Substitutions in an antibody Fv directed at an Arsenicicoccus acetyltransferase

A glutamate on an exposed strand, contacted by both antibody chains, lay at the centre of the site on the target, a GNAT family N-acetyltransferase from Arsenicicoccus. Other acidic residues and a small nonpolar patch flanked it. All structures were modelled, so every effect on binding described here is a prediction, not a measurement.

Target sequence: MTDVQVTNNPEQHRYEARIDGELAGFAEYQLTDDLAEFTHTEVDPAFEGKGVGSALARYGLDDVREQGTRKVKPTCPFIKGWIERHREYEPLVYGG

Starting Fv: VH: QVQLVQSGAEVKKPGASVKVSCKASGYTFTSNDINWVRQATGQGLEWMGGMDPKNGETGYAQKFQGRVTMTTNTAISTAYMELSSLRSEDTAVYYCVRIANFLTDDGIVVALDPWGQGTLVTVSS VL: QSVLTQPPSASGTPGQRVTISCSGSSSNIGRRGVSWYQQLPGTAPKLLIYSNYRRLSGVPDRFSGSKSGTSASLAIGGLQSEDEADYYCAAKLSIDSFEYVFGGGTRLTVL

This is the structural model for those sequences.
Amino acid sequence: MTDVQVTNNPEQHRYEARIDGELAGFAEYQLTDDLAEFTHTEVDPAFEGKGVGSALARYGLDDVREQGTRKVKPTCPFIKGWIERHREYEPLVYGG
Amino acid sequence: QVQLVQSGAEVKKPGASVKVSCKASGYTFTSNDINWVRQATGQGLEWMGGMDPKNGETGYAQKFQGRVTMTTNTAISTAYMELSSLRSEDTAVYYCVRIANFLTDDGIVVALDPWGQGTLVTVSS
Amino acid sequence: QSVLTQPPSASGTPGQRVTISCSGSSSNIGRRGVSWYQQLPGTAPKLLIYSNYRRLSGVPDRFSGSKSGTSASLAIGGLQSEDEADYYCAAKLSIDSFEYVFGGGTRLTVL
């Protein structure tokens, strides 16, 4: 079983996914008082098929929900499509 | 269609500077990074640097650190590369190129697409 | 000088299958997606393959890419005279960086 570890890096404005300590992908965001805009979700092709993008989406959206102060604006097409497939996150979406 | 159109050929003397422009169209300019790659006559491709037009962040190849500056004017969707203290070895075709985003089932992967048509810079005395 | 190694030339006759190799290290090809570019004489490079094997829309399916360990290959099946060009492999050095490294290029001649 592949163990994808996700953390938040607020200094670089992104969530980071690691496998065995190696950076496998990241999800970039921009914050205002009311919004967490997810702008880009890049994955390293070396880790293809290991659920890196999904781990980033789940962790990041859960983190925004747990903080409770912001709605999500998914301008990243990967995050947007992921939310469409995981409708439990739709109430978190700005305007949605 | 996504296009990158570069400024015309330049002839420069050693010690001068050159600034090449790259006008983007067909996409949202701030959504993708821009790279610069050069190619001396009969030689291979050499990465010079890149920048994020959204926030102005840059990364330069160590070989060019201190001589290259990459900037943008987002109002006119144009990127610039300036190379100073020119030498004859800087004679090359200079390309701007977009880092394109490709959506996959598990995130976005990137590659260089499209390339500008190239700008010949000739450095001779 | 390139950190990715390609043969300087390759050749084939129309209809043949030709492969072009790209050798690197565990720090580039072994860990990163490889892309392939075609440069026709007097023109800018064009993207053919990204992420090791993914063909850009509009590229004929006789072009294919693969990677194994620290080596990558571009295969061109059903070779045609218009395939005569320079071919470059490339890899991004880090997901964190803008930087690409290129192979030295392979001149393909169609005999």

Numbering is sequential along each chain. Antibody residues are marked VH or VL, and all others belong to the target. In the starting model, CDR-H3 paired its backbone with Thr41 and Val43 and covered Pro77 and Phe78, while the VL loops formed salt bridges with Arg14, Glu22, Glu42, Asp44 and Glu48. Each mutant was made from and compared with the reference, the best design up to that point.

(1) The substitution VH N101S shortened a CDR-H3 asparagine that only grazed His40. The mutant scored far below the starting Fv and was discarded. Serine grazed His40 too, but neighbouring contacts shifted: VH Leu103 lost Pro77, VH Asp106 lost its hydrogen bond to Ser54, and VH Ile108 exchanged packing on His40 for Thr41 and Phe78. The residue at VH 101 may therefore have helped position the loop, a role for which serine was perhaps too small.

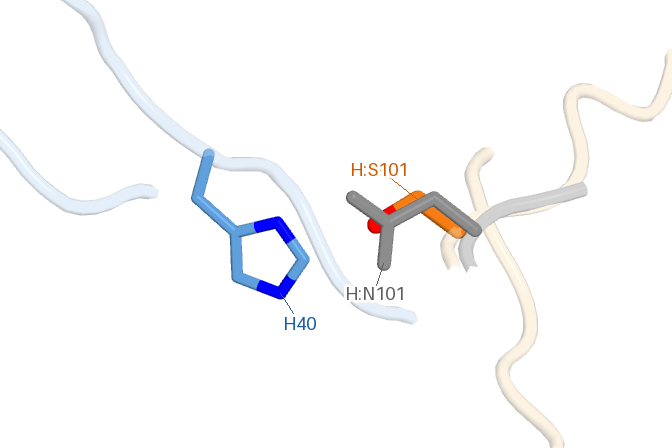
VH N101S beside target His40, with the old side chain in gray, the new one in orange and the target in blue. These views use one predicted model apiece and draw its polar contacts as dashes; a bond that most other predictions lack is treated as absent in the text.

(2) VH I108Y, VL S51H and VL D96R were introduced together. VH Ile108 had rested against His40 and Pro77 and made backbone hydrogen bonds with Thr41 and Val43; VL Ser51 had touched Pro45; and VL Asp96 had formed a salt bridge with Arg14 while contacting Leu23. The combination was predicted to impair binding severely and was dropped. No reliable binding mode emerged. Crowding by the tyrosine and repulsion between the new arginine and Arg14 were both plausible, but the effects could not be separated.

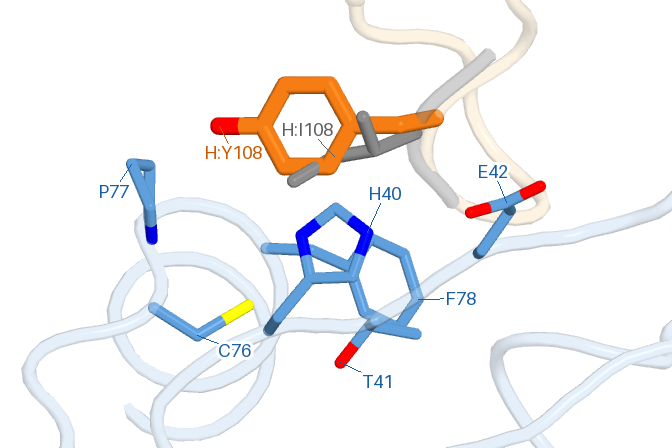
VH I108Y with target His40, Thr41, Glu42, Cys76, Pro77 and Phe78.

(3) VH V110R replaced a CDR-H3 valine that lay against Glu42. This mutant scored far below the reference, which was retained, and it could not be placed on the target with confidence. Although arginine complements glutamate in charge, Glu42 already had a partner in VL Lys92, and the space filled by valine may have been too tight for a long, charged side chain.

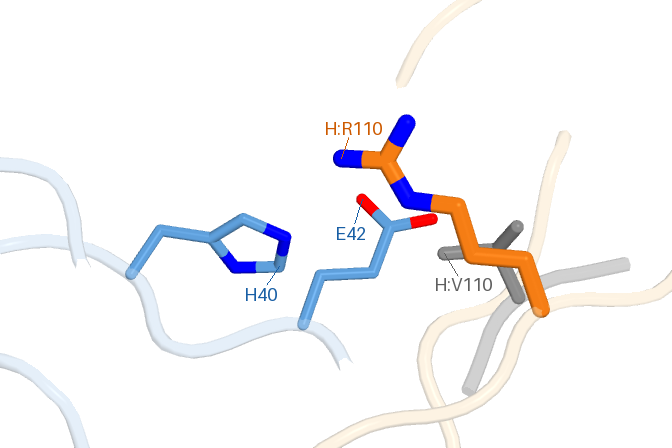
VH V110R with target His40 and Glu42.

(4) In VH D105I, isoleucine replaced a CDR-H3 aspartate in marginal contact with Phe78 and Arg85. The mutant scored above the reference and took its place. Isoleucine touched the same residues just as lightly, while the adjacent VH Asp106 traded hydrogen bonds to the backbone of Gly51 and Val52 for one to Gly49 and came close to Glu48. Direct contacts did not explain the gain; removing one of two consecutive negative charges may have let the loop settle differently.

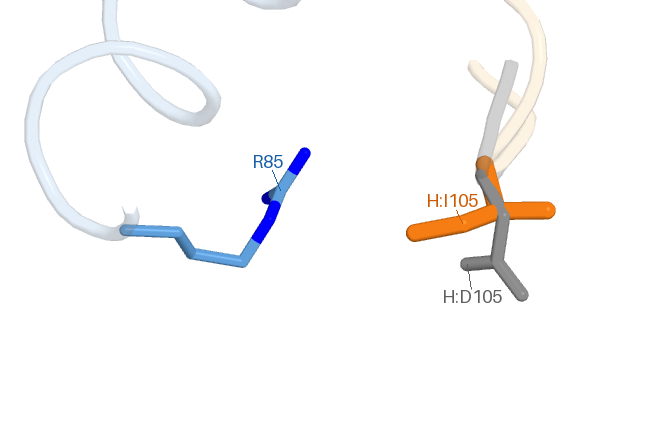
VH D105I with target Arg85.

(5) VL R31E reversed the charge of a CDR-L1 arginine that formed a salt bridge with Glu22. It was predicted to impair binding greatly and was not kept. The complex was too uncertain for contacts to be assigned. The likely cause was electrostatic, since glutamate would both forfeit the salt bridge and face an acidic surface.

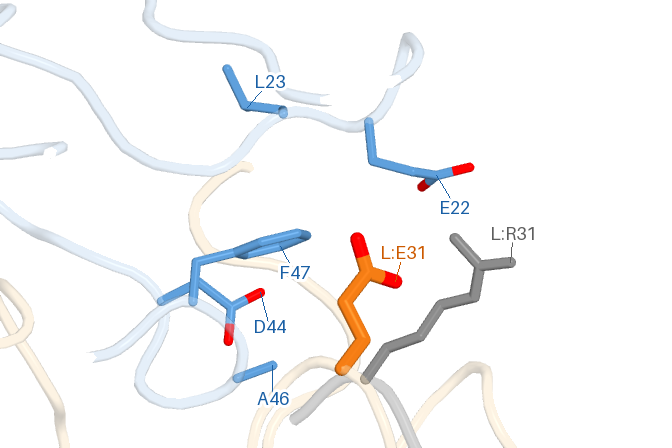
VL R31E, laid onto the pose of the reference, with target Glu22, Leu23, Asp44, Ala46 and Phe47.

(6) This mutant combined VH T104S, VH G107D and VL Y53W. VH Thr104 had brushed Phe78, VH Gly107 had lightly touched Thr41, Val43 and Phe78, and VL Tyr53 in CDR-L2 had packed against Glu48 and hydrogen-bonded to it. The mutant scored far below the reference and was set aside. It gave no dependable model of the complex. Aspartate may not have fitted where glycine lay, and tryptophan lacks the tyrosine hydroxyl, but no single substitution could be blamed.

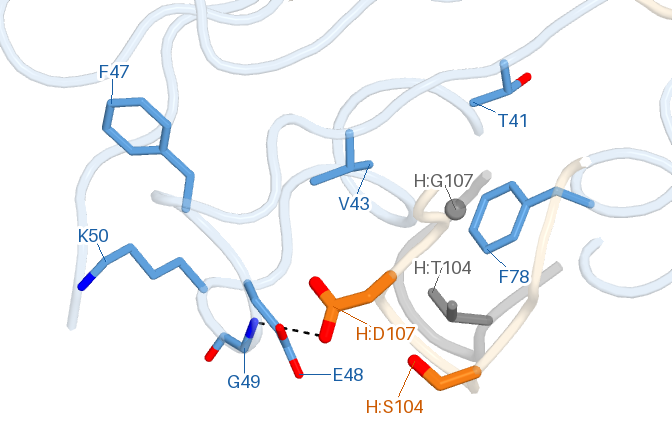
VH G107D and VH T104S with target Thr41, Val43, Phe47, Glu48, Gly49, Lys50 and Phe78.

(7) VH N101H altered the asparagine at the edge of His40. The substitution was predicted to improve binding, and the mutant became the reference. The new histidine packed against His40, with no other contact changing. Its ring probably bridged a gap that asparagine and serine had left mostly open.

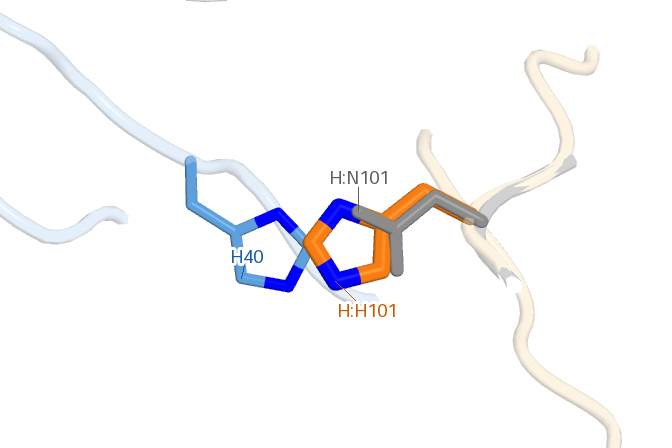
VH N101H with target His40.

(8) VH G107R added a side chain where glycine had skimmed Thr41, Val43 and Phe78. The mutant scored far below the reference and was rejected. Its position on the target remained unresolved. Because VH Gly107 directly preceded the residue that paired with the target strand, a side chain there may have obstructed that pairing or disfavoured the loop conformation, a reading also consistent with mutant 6.

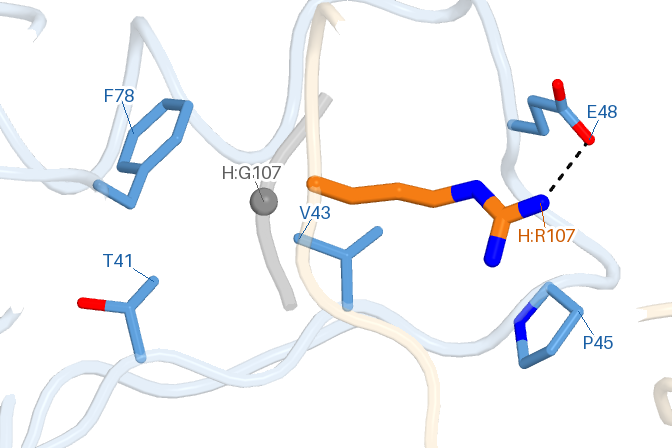
VH G107R with target Thr41, Val43, Pro45, Glu48 and Phe78.

(9) VH D106S, VL Y53F and VL I95L were tested together. VH Asp106 had sat near the like charge of Glu48 and hydrogen-bonded to the backbone of Gly49 and Gly53. VL Tyr53 had engaged Glu48, and VL Ile95 in CDR-L3 had nestled among Leu23, Gly25, Phe26, Glu42, Val43 and Asp44. The set was predicted to impair binding strongly, so the reference stood. The serine touched Glu48 but made neither hydrogen bond, the phenylalanine kept no stable target contact, and the leucine gained Ala24 while losing Val43. Loss of the tyrosine hydroxyl was a plausible contributor, although it was not tested alone.

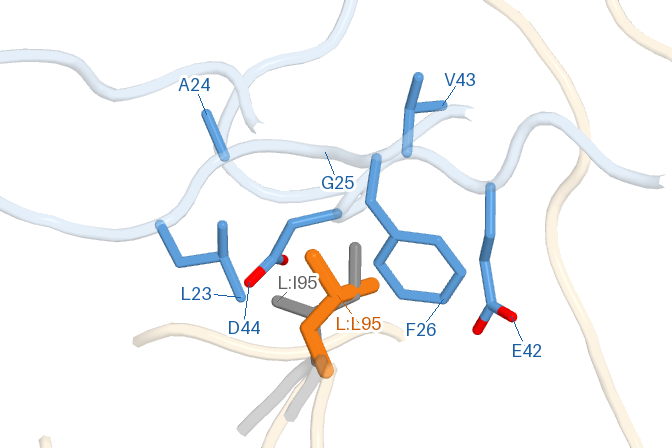
VL I95L with target Leu23, Ala24, Gly25, Phe26, Glu42, Val43 and Asp44.

(10) VH D106F exchanged the same aspartate, near Glu48 and bonded to Gly49 and Gly53, for an aromatic residue. The mutant scored about level with the reference and was not adopted. Phenylalanine gave up the hydrogen bonds and lay against Glu48 and Gly49. New packing and relief of charge repulsion apparently balanced the lost polar contacts.

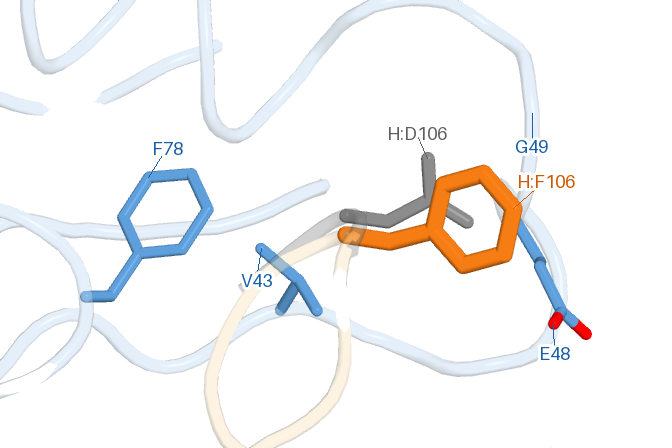
VH D106F with target Val43, Glu48, Gly49 and Phe78.

(11) VH D106W placed a larger ring at that aspartate's position beside Glu48, Gly49 and Gly53. It was predicted to impair binding and was discarded. Tryptophan contacted Glu48 and Gly49 as phenylalanine had, so the contacts did not account for the difference. The indole may have been too bulky to sit comfortably against this target loop.

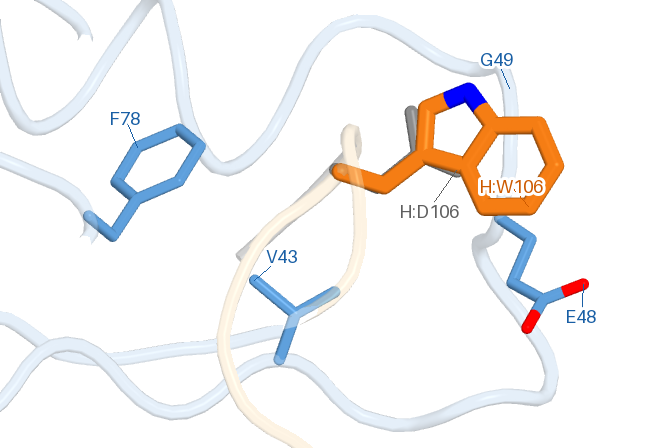
VH D106W with target Val43, Glu48, Gly49 and Phe78.

(12) VH I105V trimmed the isoleucine that lightly touched Phe78 and Arg85. Predicted binding was essentially unchanged, and isoleucine was retained. Valine kept only the faint contact with Phe78. The gain in mutant 4 thus seemed to reflect loss of the charge or the presence of a branched nonpolar residue, more than the reach of isoleucine.

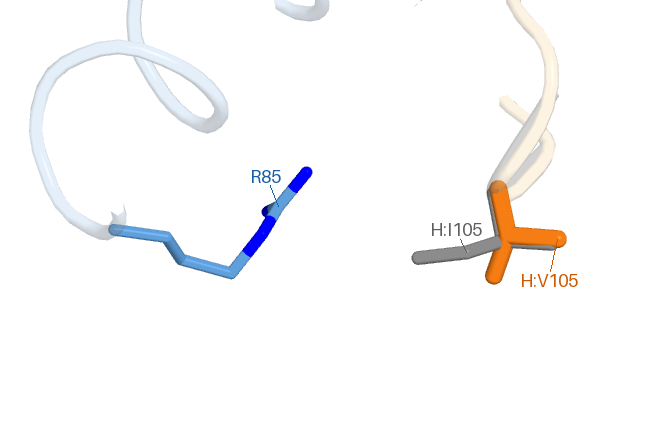
VH I105V with target Arg85.

(13) VH I108L moved the branch point of the side chain that rested on His40 and Pro77. This mutant scored below the reference and was not carried forward. Leucine preserved the backbone hydrogen bonds with Thr41 and Val43 and packed against His40 and Thr41, but lost Pro77. Elsewhere, VL Arg32 lost its salt bridge with Glu22, and VH Asp106 no longer lay close to Glu48. The shape of isoleucine, beyond its hydrophobicity, probably helped seat the Fv.

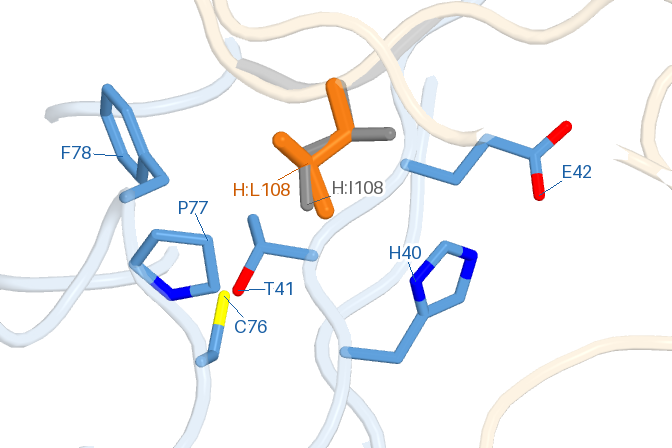
VH I108L with target His40, Thr41, Glu42, Cys76, Pro77 and Phe78.

(14) VH L103E replaced the CDR-H3 leucine that covered Pro77 and Phe78. It was predicted to impair binding markedly, and leucine was kept. Glutamate contacted Pro77 alone, while VH Ile108 lost Pro77 and VL Tyr53 ceased to pack against Glu48. A carboxylate is costly to strip of water, and this nonpolar patch presumably offered little in return.

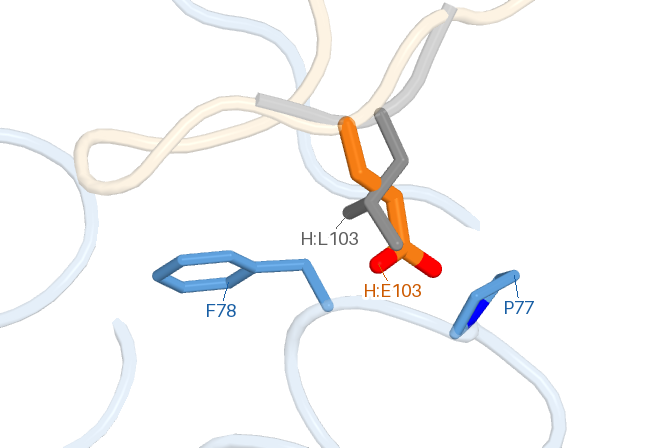
VH L103E with target Pro77 and Phe78.

(15) VH E57K, VH H101F and VH D106F were combined. VH Glu57 in CDR-H2 had made no persistent target contact, VH His101 had packed against His40, and VH Asp106 had bonded to Gly49 and Gly53 near Glu48. The mutant scored above the reference and replaced it. The lysine likewise found no steady partner, VH Phe101 lay against His40, and VH Phe106 lay against Glu48 and Gly49. Since VH D106F alone had been neutral, the gain probably involved one or both of the other substitutions. Better ring packing and a more positive charge facing an acidic target were both possible, but neither was isolated.

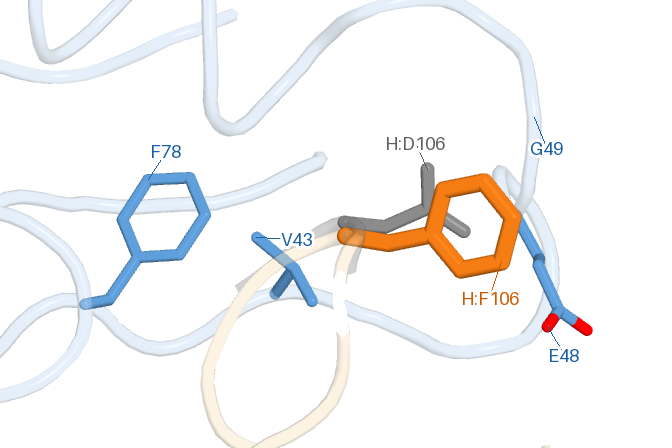
VH D106F with target Val43, Glu48, Gly49 and Phe78.

Mutant 15 was the best design overall. It carried VH E57K, N101F, D105I and D106F relative to the starting Fv, scored far above it, and had a confidently modelled interface.

Final Fv: VH: QVQLVQSGAEVKKPGASVKVSCKASGYTFTSNDINWVRQATGQGLEWMGGMDPKNGKTGYAQKFQGRVTMTTNTAISTAYMELSSLRSEDTAVYYCVRIAFFLTIFGIVVALDPWGQGTLVTVSS VL: QSVLTQPPSASGTPGQRVTISCSGSSSNIGRRGVSWYQQLPGTAPKLLIYSNYRRLSGVPDRFSGSKSGTSASLAIGGLQSEDEADYYCAAKLSIDSFEYVFGGGTRLTVL

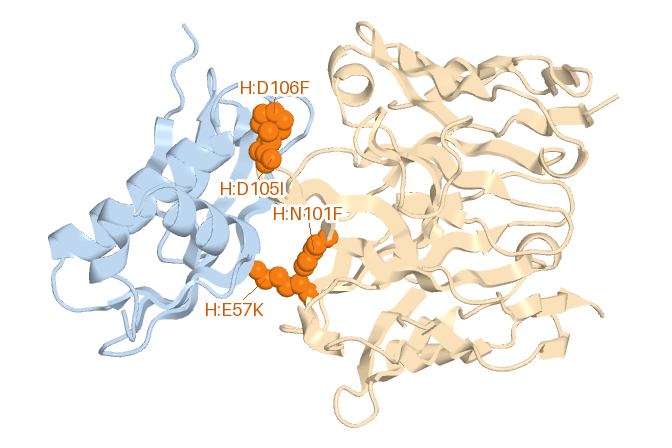
The final complex, with the target in pale blue, the Fv in pale orange and side chains that differ from the start as orange spheres.

Taken together, the predictions favoured a largely nonpolar CDR-H3 paired with the target backbone at Thr41 and Val43. Isoleucine was preferred to leucine at VH 108, with leucine at VH 103 over Pro77 and Phe78 and a ring at VH 101 against His40. VH 105 accepted isoleucine or valine, and VH 106 accepted aspartate or phenylalanine more readily than tryptophan. The favoured designs kept glycine at VH 107 and valine at VH 110; every mutant with a charged residue at VH 103, 107 or 110 scored far below its reference.

In VL, the predictions favoured the original, mostly polar contacts: VL Arg31 and VL Arg32 against Glu22, the latter also against Asp44; VL Tyr53 and VL Arg54 against Glu48; and VL Asp96 against Arg14, with VL Ile95 packed among Leu23, Phe26 and Val43. Only VL Arg31 was tested alone, and its outcome argued against presenting a negative charge to the acidic surface around Glu22.